How can a small protein grip a helical surface where greasy side chains lie among charged and polar ones? It has to cover the former while compensating the latter for the water they lose. That is the problem posed by this site on a chemotaxis protein from Methylobacterium, approached here with a 67-residue minibinder.

Target sequence: MGDGYKLDPPFTLSCPECSGTMHRTATGTMVQYRCHIGHILTGAAMLEAQANVLEMRLGSVLSLLNERAELCRQLSEGVMAQGQDPATLEAARKEALQRAETIRALLESDWAQPDPKLGLF

Starting binder: FEAMAARMSFHGLWMFFLPVRHGARRVKARIENEGGSDEDYREYARLQAQAAAIIRAIDRIWNRQHQ

Here is the predicted structure of the unmutated complex.
């Protein structure tokens, strides 16, 4: 039962700064997260760092979607020059632009702030 | 500064904008929660102006592609 091994390890968090596994420690009411290379973060610092990493990654997705739309535009011009129907490329361009709009809206939204009364060091 | 932003790629503009906005948010939070020094207010204004310039450059590319 618990005398062999655990098949379902606790969910672990990654360090926002280095991607390494975080070890959670609790001393009294204080909770800290520490990674293998020594980054130490409070719960509030973890939330802030995660939000920043999320935004940077969403920005990269947004940029790639915009580049995808430009690629579709360029390929559409090429197939039209060869007398071919660009309709599926024009649809793919539109799809990329619509997805980019969604991602940008996420980036322009504010993150919910934790209640400062919680004391998340 | 505006001239430099005008030469950057769309990807580069977002990678530059997001850290600037993060910095502005940190300074604003310090002012609101801990009281701000004169330097804090000047830094906040500087970061906001930079963010606005980067957004203008982003929107020039965006509006061309998303008309």
């Amino acid at each position: 039962m618990g005398d062999g091994y655990k098949l379902d390890p606790p969910f672990t968090l990654s360090c926002p700064e280095c991607s390494g596994t975080m070890h959670r420690t609790a001393t009294g009411t204080m909770v800290q997260y520490r990674c293998h290379i020594g980054h130490i973060l409070t719960g509030a610092a973890m939330l802030e760092a995660q939000a920043n990493v999320l935004e940077m990654r969403l920005g990269s997705v947004l940029s790639l979607l915009n580049e995808r739309a430009e690629l579709c535009r360029q390929l559409s011009e090429g197939v039209m020059a060869q007398g071919q129907d660009p309709a599926t490329l024009e649809a793919a361009r539109k799809e990329a632009l619509q997805r980019a709009e969604t991602i940008r809206a996420l980036l322009e939204s504010d993150w919910a702030q934790p209640d400062p009364k919680l004391g998340l060091f | 500064f505006e001239a430099m932003a005008a030469r950057m790629s769309f990807h580069g503009l977002w990678m530059f904008f997001l850290p600037v906005r993060h910095g502005a948010r940190r300074v604003k939070a310090r002012i609101e929660n801990e009281g701000g020094s004169d330097e804090d207010y000047r830094e906040y204004a500087r970061l906001q102006a930079q963010a606005a310039a980067i957004i203008r450059a982003i929107d020039r590319i965006w509006n061309r592609q998303h008309q």

All the structures and binding effects described here are computed, and none has been measured. Each step makes substitutions in the current lead, meaning the best design so far.

## Step 1: Q65A

How does Q65A affect the thermodynamic favourability of binding? It is predicted to go down. On binder helix 3, Q65 hydrogen-bonds to the side chain and backbone of target N66. Alanine has no amide to do this, and its backbone hydrogen bond to target R93 apparently cannot compensate. Q65 stays.

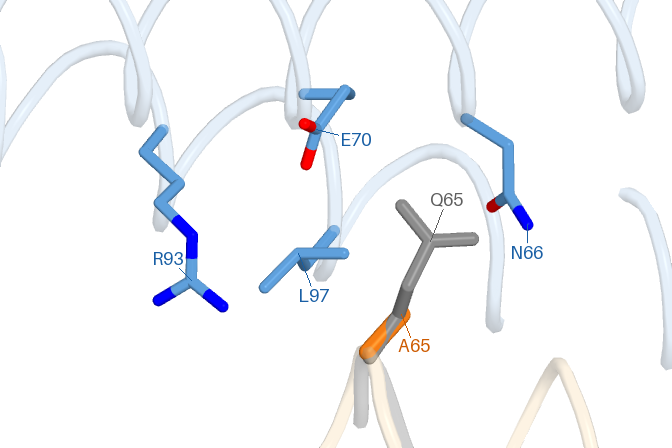
Q65A, with the old side chain gray, the new one orange, and target N66, E70, R93 and L97 blue. Here and below, any dashes link polar atoms that lie close in one sampled model; the discussion ignores those that don't recur across predictions.

## Step 2: H11Q and R25Y

What do H11Q and R25Y do to affinity? They sharply reduce predicted affinity and are dropped. On binder helix 2, H11 lies against target S60 and hydrogen-bonds to S63, while binder R25 forms salt bridges with target E55 and D110. The variant cannot be placed reliably. Lost charge pairing is a plausible cause, but either substitution could be responsible.

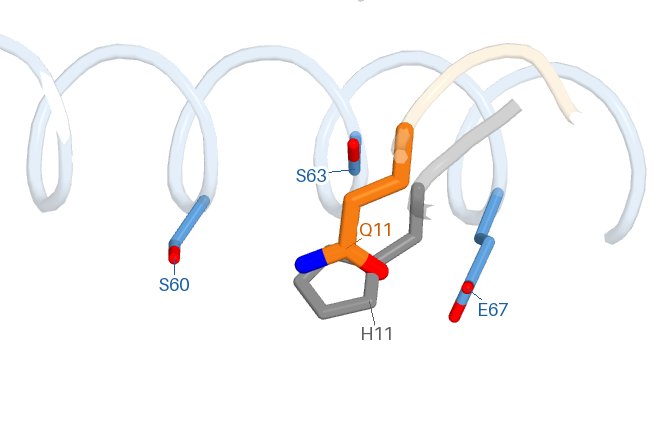
H11Q beside target S60, S63 and E67.

## Step 3: R21Y and R25T

If the binder carried R21Y and R25T, would binding get stronger? No, it is predicted to weaken greatly, so the lead stands. These helix 2 arginines both pair with target E55, and binder R21 also hydrogen-bonds to the backbone of target L107. No dependable bound arrangement emerges, perhaps because neutral replacements leave the acidic patch without partners.

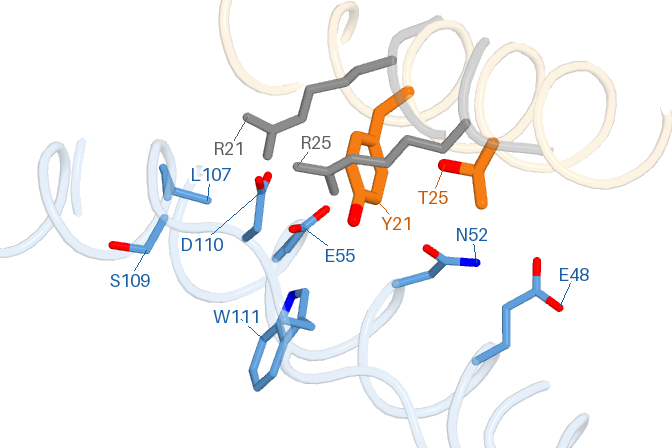
R21Y and R25T laid onto the earlier design's pose, near target E55, L107 and D110.

## Step 4: R21F

Is it true that R21F would leave binding unaffected? No, modelled binding drops steeply, and R21 is retained. This substitution alone makes the binder's placement uncertain. Phenylalanine is bulky, but it can neither balance target E55 nor donate a hydrogen bond to the L107 backbone, which suggests that arginine's charged tip is what matters.

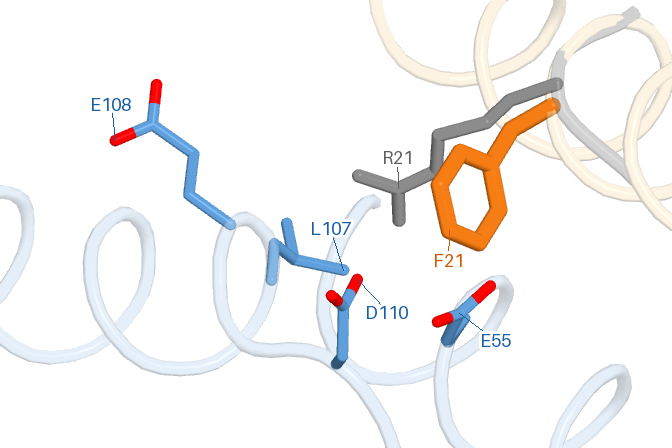
R21F laid onto the earlier design's pose, near target E55, L107, E108 and D110.

## Step 5: H22Q

How does the favourability of binding respond to H22Q? It goes up in the prediction, making this the current lead. On helix 2, binder H22 touches target E48 and hydrogen-bonds to N52. Glutamine stays against target N52 and hydrogen-bonds to its backbone and to target E55. The flexible amide seems better matched to these polar groups than the ring.

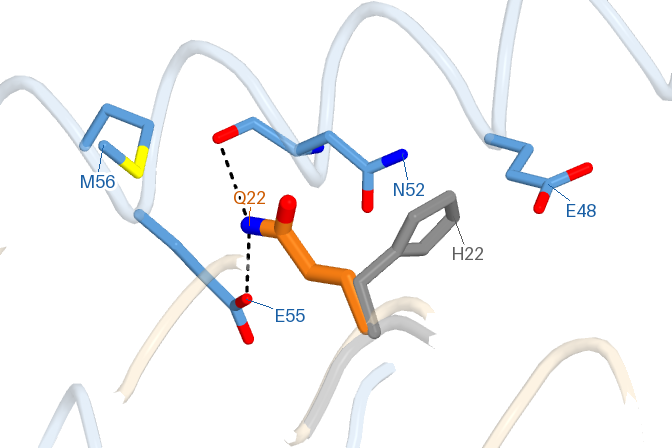
H22Q among target E48, N52, E55 and M56.

## Step 6: F10L and W14F

What happens to affinity with F10L and W14F? It is computed to fall a long way, and neither is kept. On helix 2, binder F10 covers target L62, S63 and N66, whereas leucine reaches only N66. Binder F14 keeps tryptophan's neighbours, target L62, R104 and L107. Binder P19, Q22 and Q65 also lose contacts, so the smaller side chains may unsettle the wider fit.

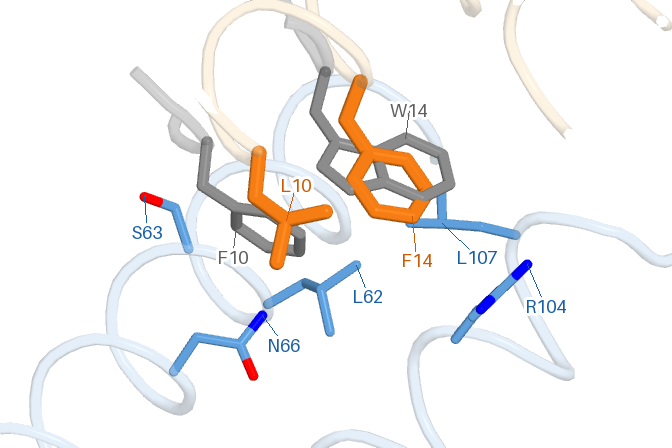
F10L and W14F facing target L62, S63, N66, R104 and L107.

## Step 7: H66R

Would H66R strengthen binding? No, predicted binding stays about the same, and the lead is unchanged. At the end of helix 3, binder H66 hydrogen-bonds to target N66 and rests on L97. Arginine instead bonds to the backbone of target L97 and pairs with E101, while binder R26 loses a salt bridge to target E48. Gains and losses appear to cancel.

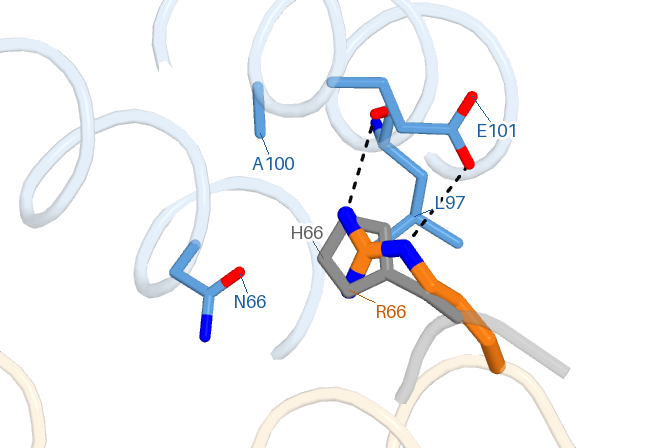
H66R near target N66, L97, A100 and E101.

## Step 8: F10N and A29R

Would F10N and A29R leave binding as it is? No, it is expected to drop severely, and the pair is set aside. Small, polar asparagine replaces the ring covering target L62, S63 and N66, while binder A29, further along helix 2, has no lasting contact to lose. That points tentatively to position 10, although there is no trustworthy complex to inspect.

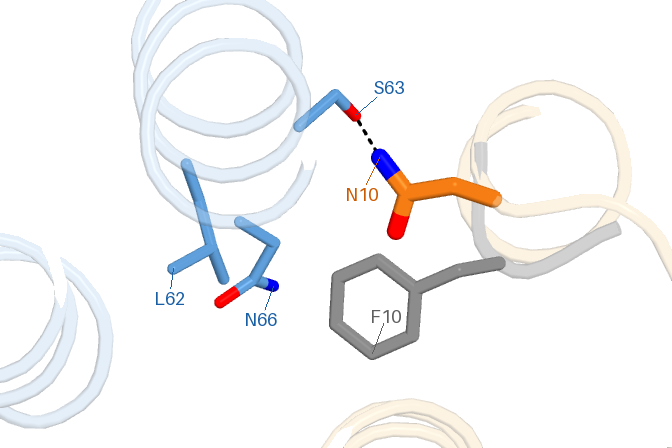
F10N beside target L62, S63 and N66.

## Step 9: L18S and R21I

How is the favourability of binding affected by L18S and R21I? It falls sharply in the model, so the lead holds. In mid-helix 2, binder L18 lies against target E55, M56 and L107. Serine offers little greasy surface, and isoleucine cannot reproduce the salt bridge from binder R21 to target E55. Both losses may contribute to the variant's uncertain placement.

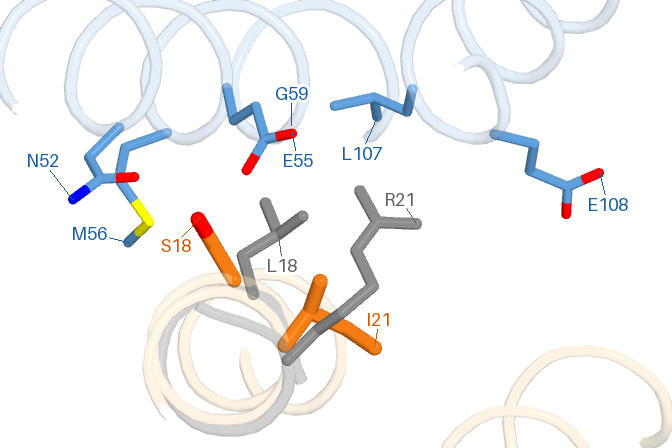
L18S and R21I laid onto the earlier design's pose, near target E55, M56 and L107.

## Step 10: A29R and I55E

What do A29R and I55E do to affinity? They raise predicted affinity, and both enter the current lead. Binder R29 reaches where alanine does not, pairing with target E48 and touching Q113. On helix 3, binder I55 only grazes target R104, whereas glutamate forms a salt bridge with it.

Complementary charges plausibly outweigh the loss of binder H11's hydrogen bond to target S63 and binder L18's contact with target L107, though neither substitution can be credited alone. Seeing A29R tolerated here also adds to the suspicion on F10N in step 8.

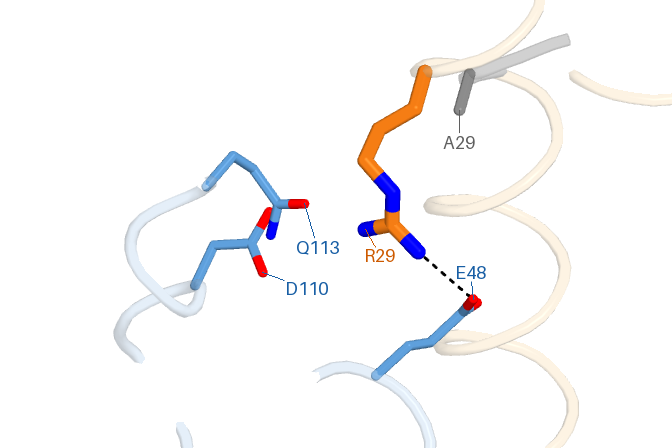
A29R near target E48, D110 and Q113.

## Step 11: H11Y and R25Y

If the binder carried H11Y and R25Y, would it hold more tightly? No, it is predicted to hold far more weakly, and both are discarded. The model settles on no convincing complex. Tyrosine at binder position 11 may crowd target S60 and S63, and at position 25 it cannot form salt bridges with target E55 and D110. As in step 2, the effects cannot be separated.

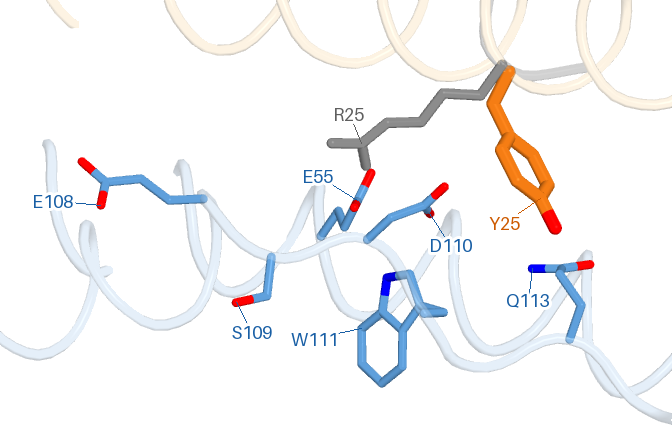
R25Y laid onto the earlier design's pose, near target E55, D110 and Q113.

## Step 12: Q22R and H66N

Is binding indifferent to Q22R and H66N? No, computed binding drops greatly, leaving the lead in place. Binder R22 trades glutamine's hydrogen bonds for a salt bridge to target E55, while binder R25 loses its own, hinting at competition. At binder position 66, asparagine gives up histidine's hydrogen bonds to target N66 and E101 and scarcely reaches L97. Either end of the interface could explain the drop.

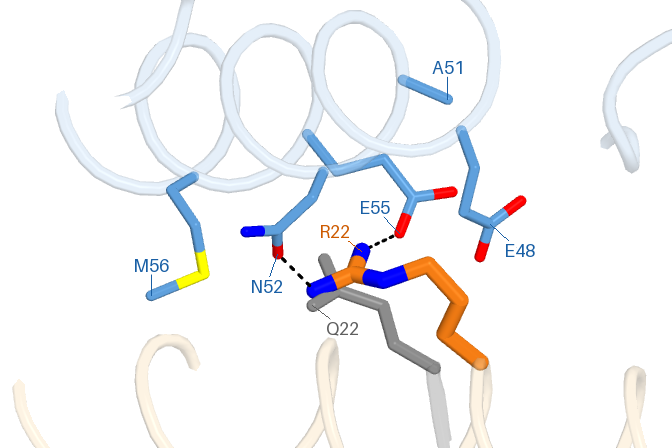
Q22R among target E48, N52, E55 and M56.

## Step 13: A5L and Q22F

How do A5L and Q22F change the favourability of binding? It is predicted to decline, and the variant is passed over. Binder position 5, on helix 1, makes no sustained target contact with either side chain. Binder F22 lies against target N52, E55 and M56 but lacks glutamine's hydrogen bonds. Binder R25 also loses target D110, and the binder's E55 comes near the like-charged target E108. Poorer polar pairing is a likely cost.

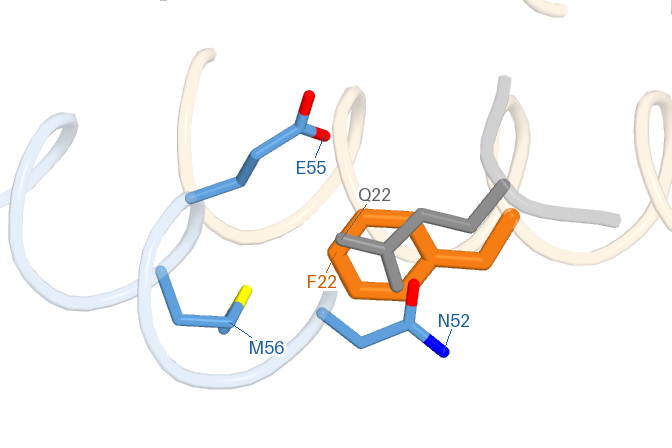
Q22F beside target N52, E55 and M56.

## Step 14: P19K

What does P19K do to affinity? It leaves predicted affinity about the same, so P19 stays. Proline often strains a helix, but either residue at this helix 2 position touches target M56. Nearby contacts shift both ways: binder M15 gains target S60, for example, while binder W14 loses target L107. Lysine's charge finds no partner, which may limit any benefit.

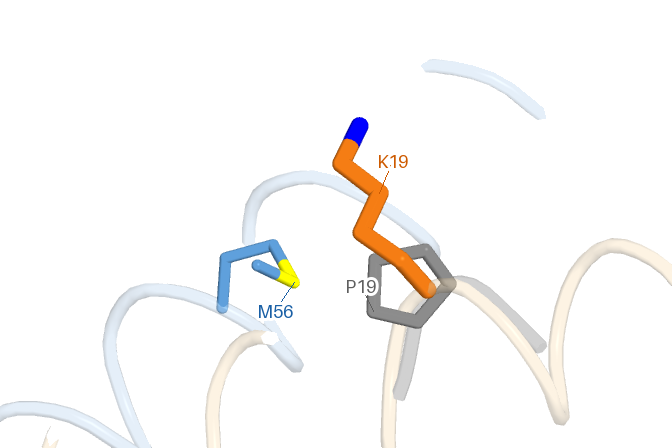
P19K next to target M56.

## Step 15: A5L and H66R

Would A5L together with H66R make binding stronger? Yes, it is predicted to, and the pair joins the current lead. Binder L5 still has no regular target contact. Binder R66 keeps histidine's links to target N66 and L97, adds a hydrogen bond to the L97 backbone, and turns a hydrogen bond with target E101 into a salt bridge. The backbone of binder Q65 also bonds to target R93.

Unlike in step 7, arginine reaches target E101 without giving up N66, which may explain the gain. However, the lead has changed since then, and an indirect effect of A5L remains possible.

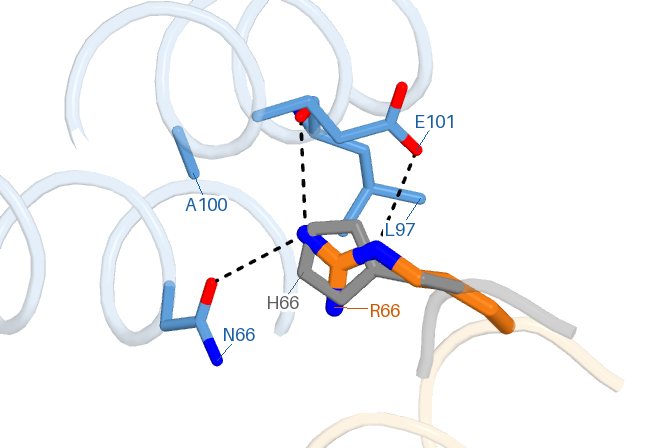
H66R with target N66, L97, A100 and E101.

## Step 16: F17Y and A51G

Is it true that F17Y and A51G would leave binding unaffected? No, modelled binding drops, and neither is adopted. Binder positions 17, on helix 2, and 51, on helix 3, lack steady target contacts before and after, so direct contacts do not explain this. Glycine may loosen its helix, or tyrosine's hydroxyl may disturb the fold. Elsewhere, binder R25 loses its salt bridge to target D110.

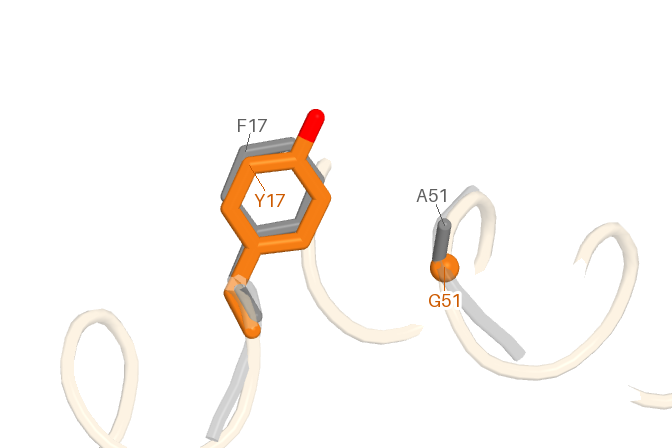
F17Y and A51G, with no target residue close enough to be drawn.

## The resulting design

Which design comes out best? The lead from step 15, carrying A5L, H22Q, A29R, I55E and H66R, is predicted to bind far better than the start, and its interface is modelled with confidence.

Final binder: FEAMLARMSFHGLWMFFLPVRQGARRVKRRIENEGGSDEDYREYARLQAQAAAIERAIDRIWNRQRQ

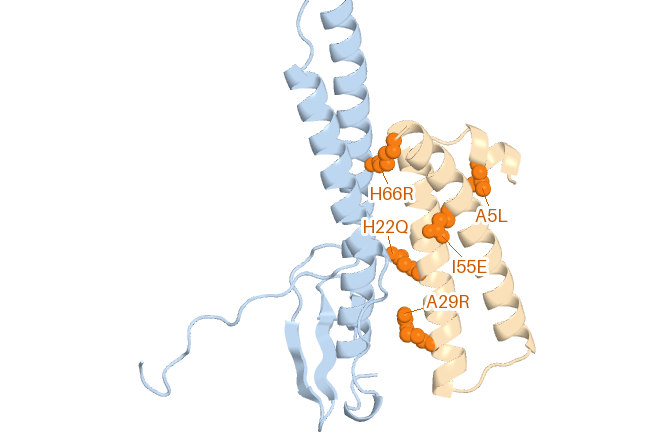
The whole final complex, with the target pale blue, the binder pale orange, and side chains that differ from the start as orange spheres.

What does this target want from a binder? The predictions favor a hydrophobic centre bordered by matched charges. Binder F10, W14, M15, L18 and W62 cover the surface around target M56, L62, S63 and L107. Binder R21, R25, R26 and R29 meet the target's acidic E48, E55 and D110, with the clearest evidence for R21, while the binder's E55 and D59 answer target R104. Hydrogen-bonding glutamines are favored at binder positions 22 and 65, and arginine fits position 66 in the final setting.

The predictions argue against removing the charge at binder position 21 or the amide at 65. From paired substitutions, and so less surely, they also disfavor shrinking F10, W14 or L18, replacing H11 or R25, putting arginine or phenylalanine at 22 or asparagine at 66, and combining F17Y with A51G away from the interface.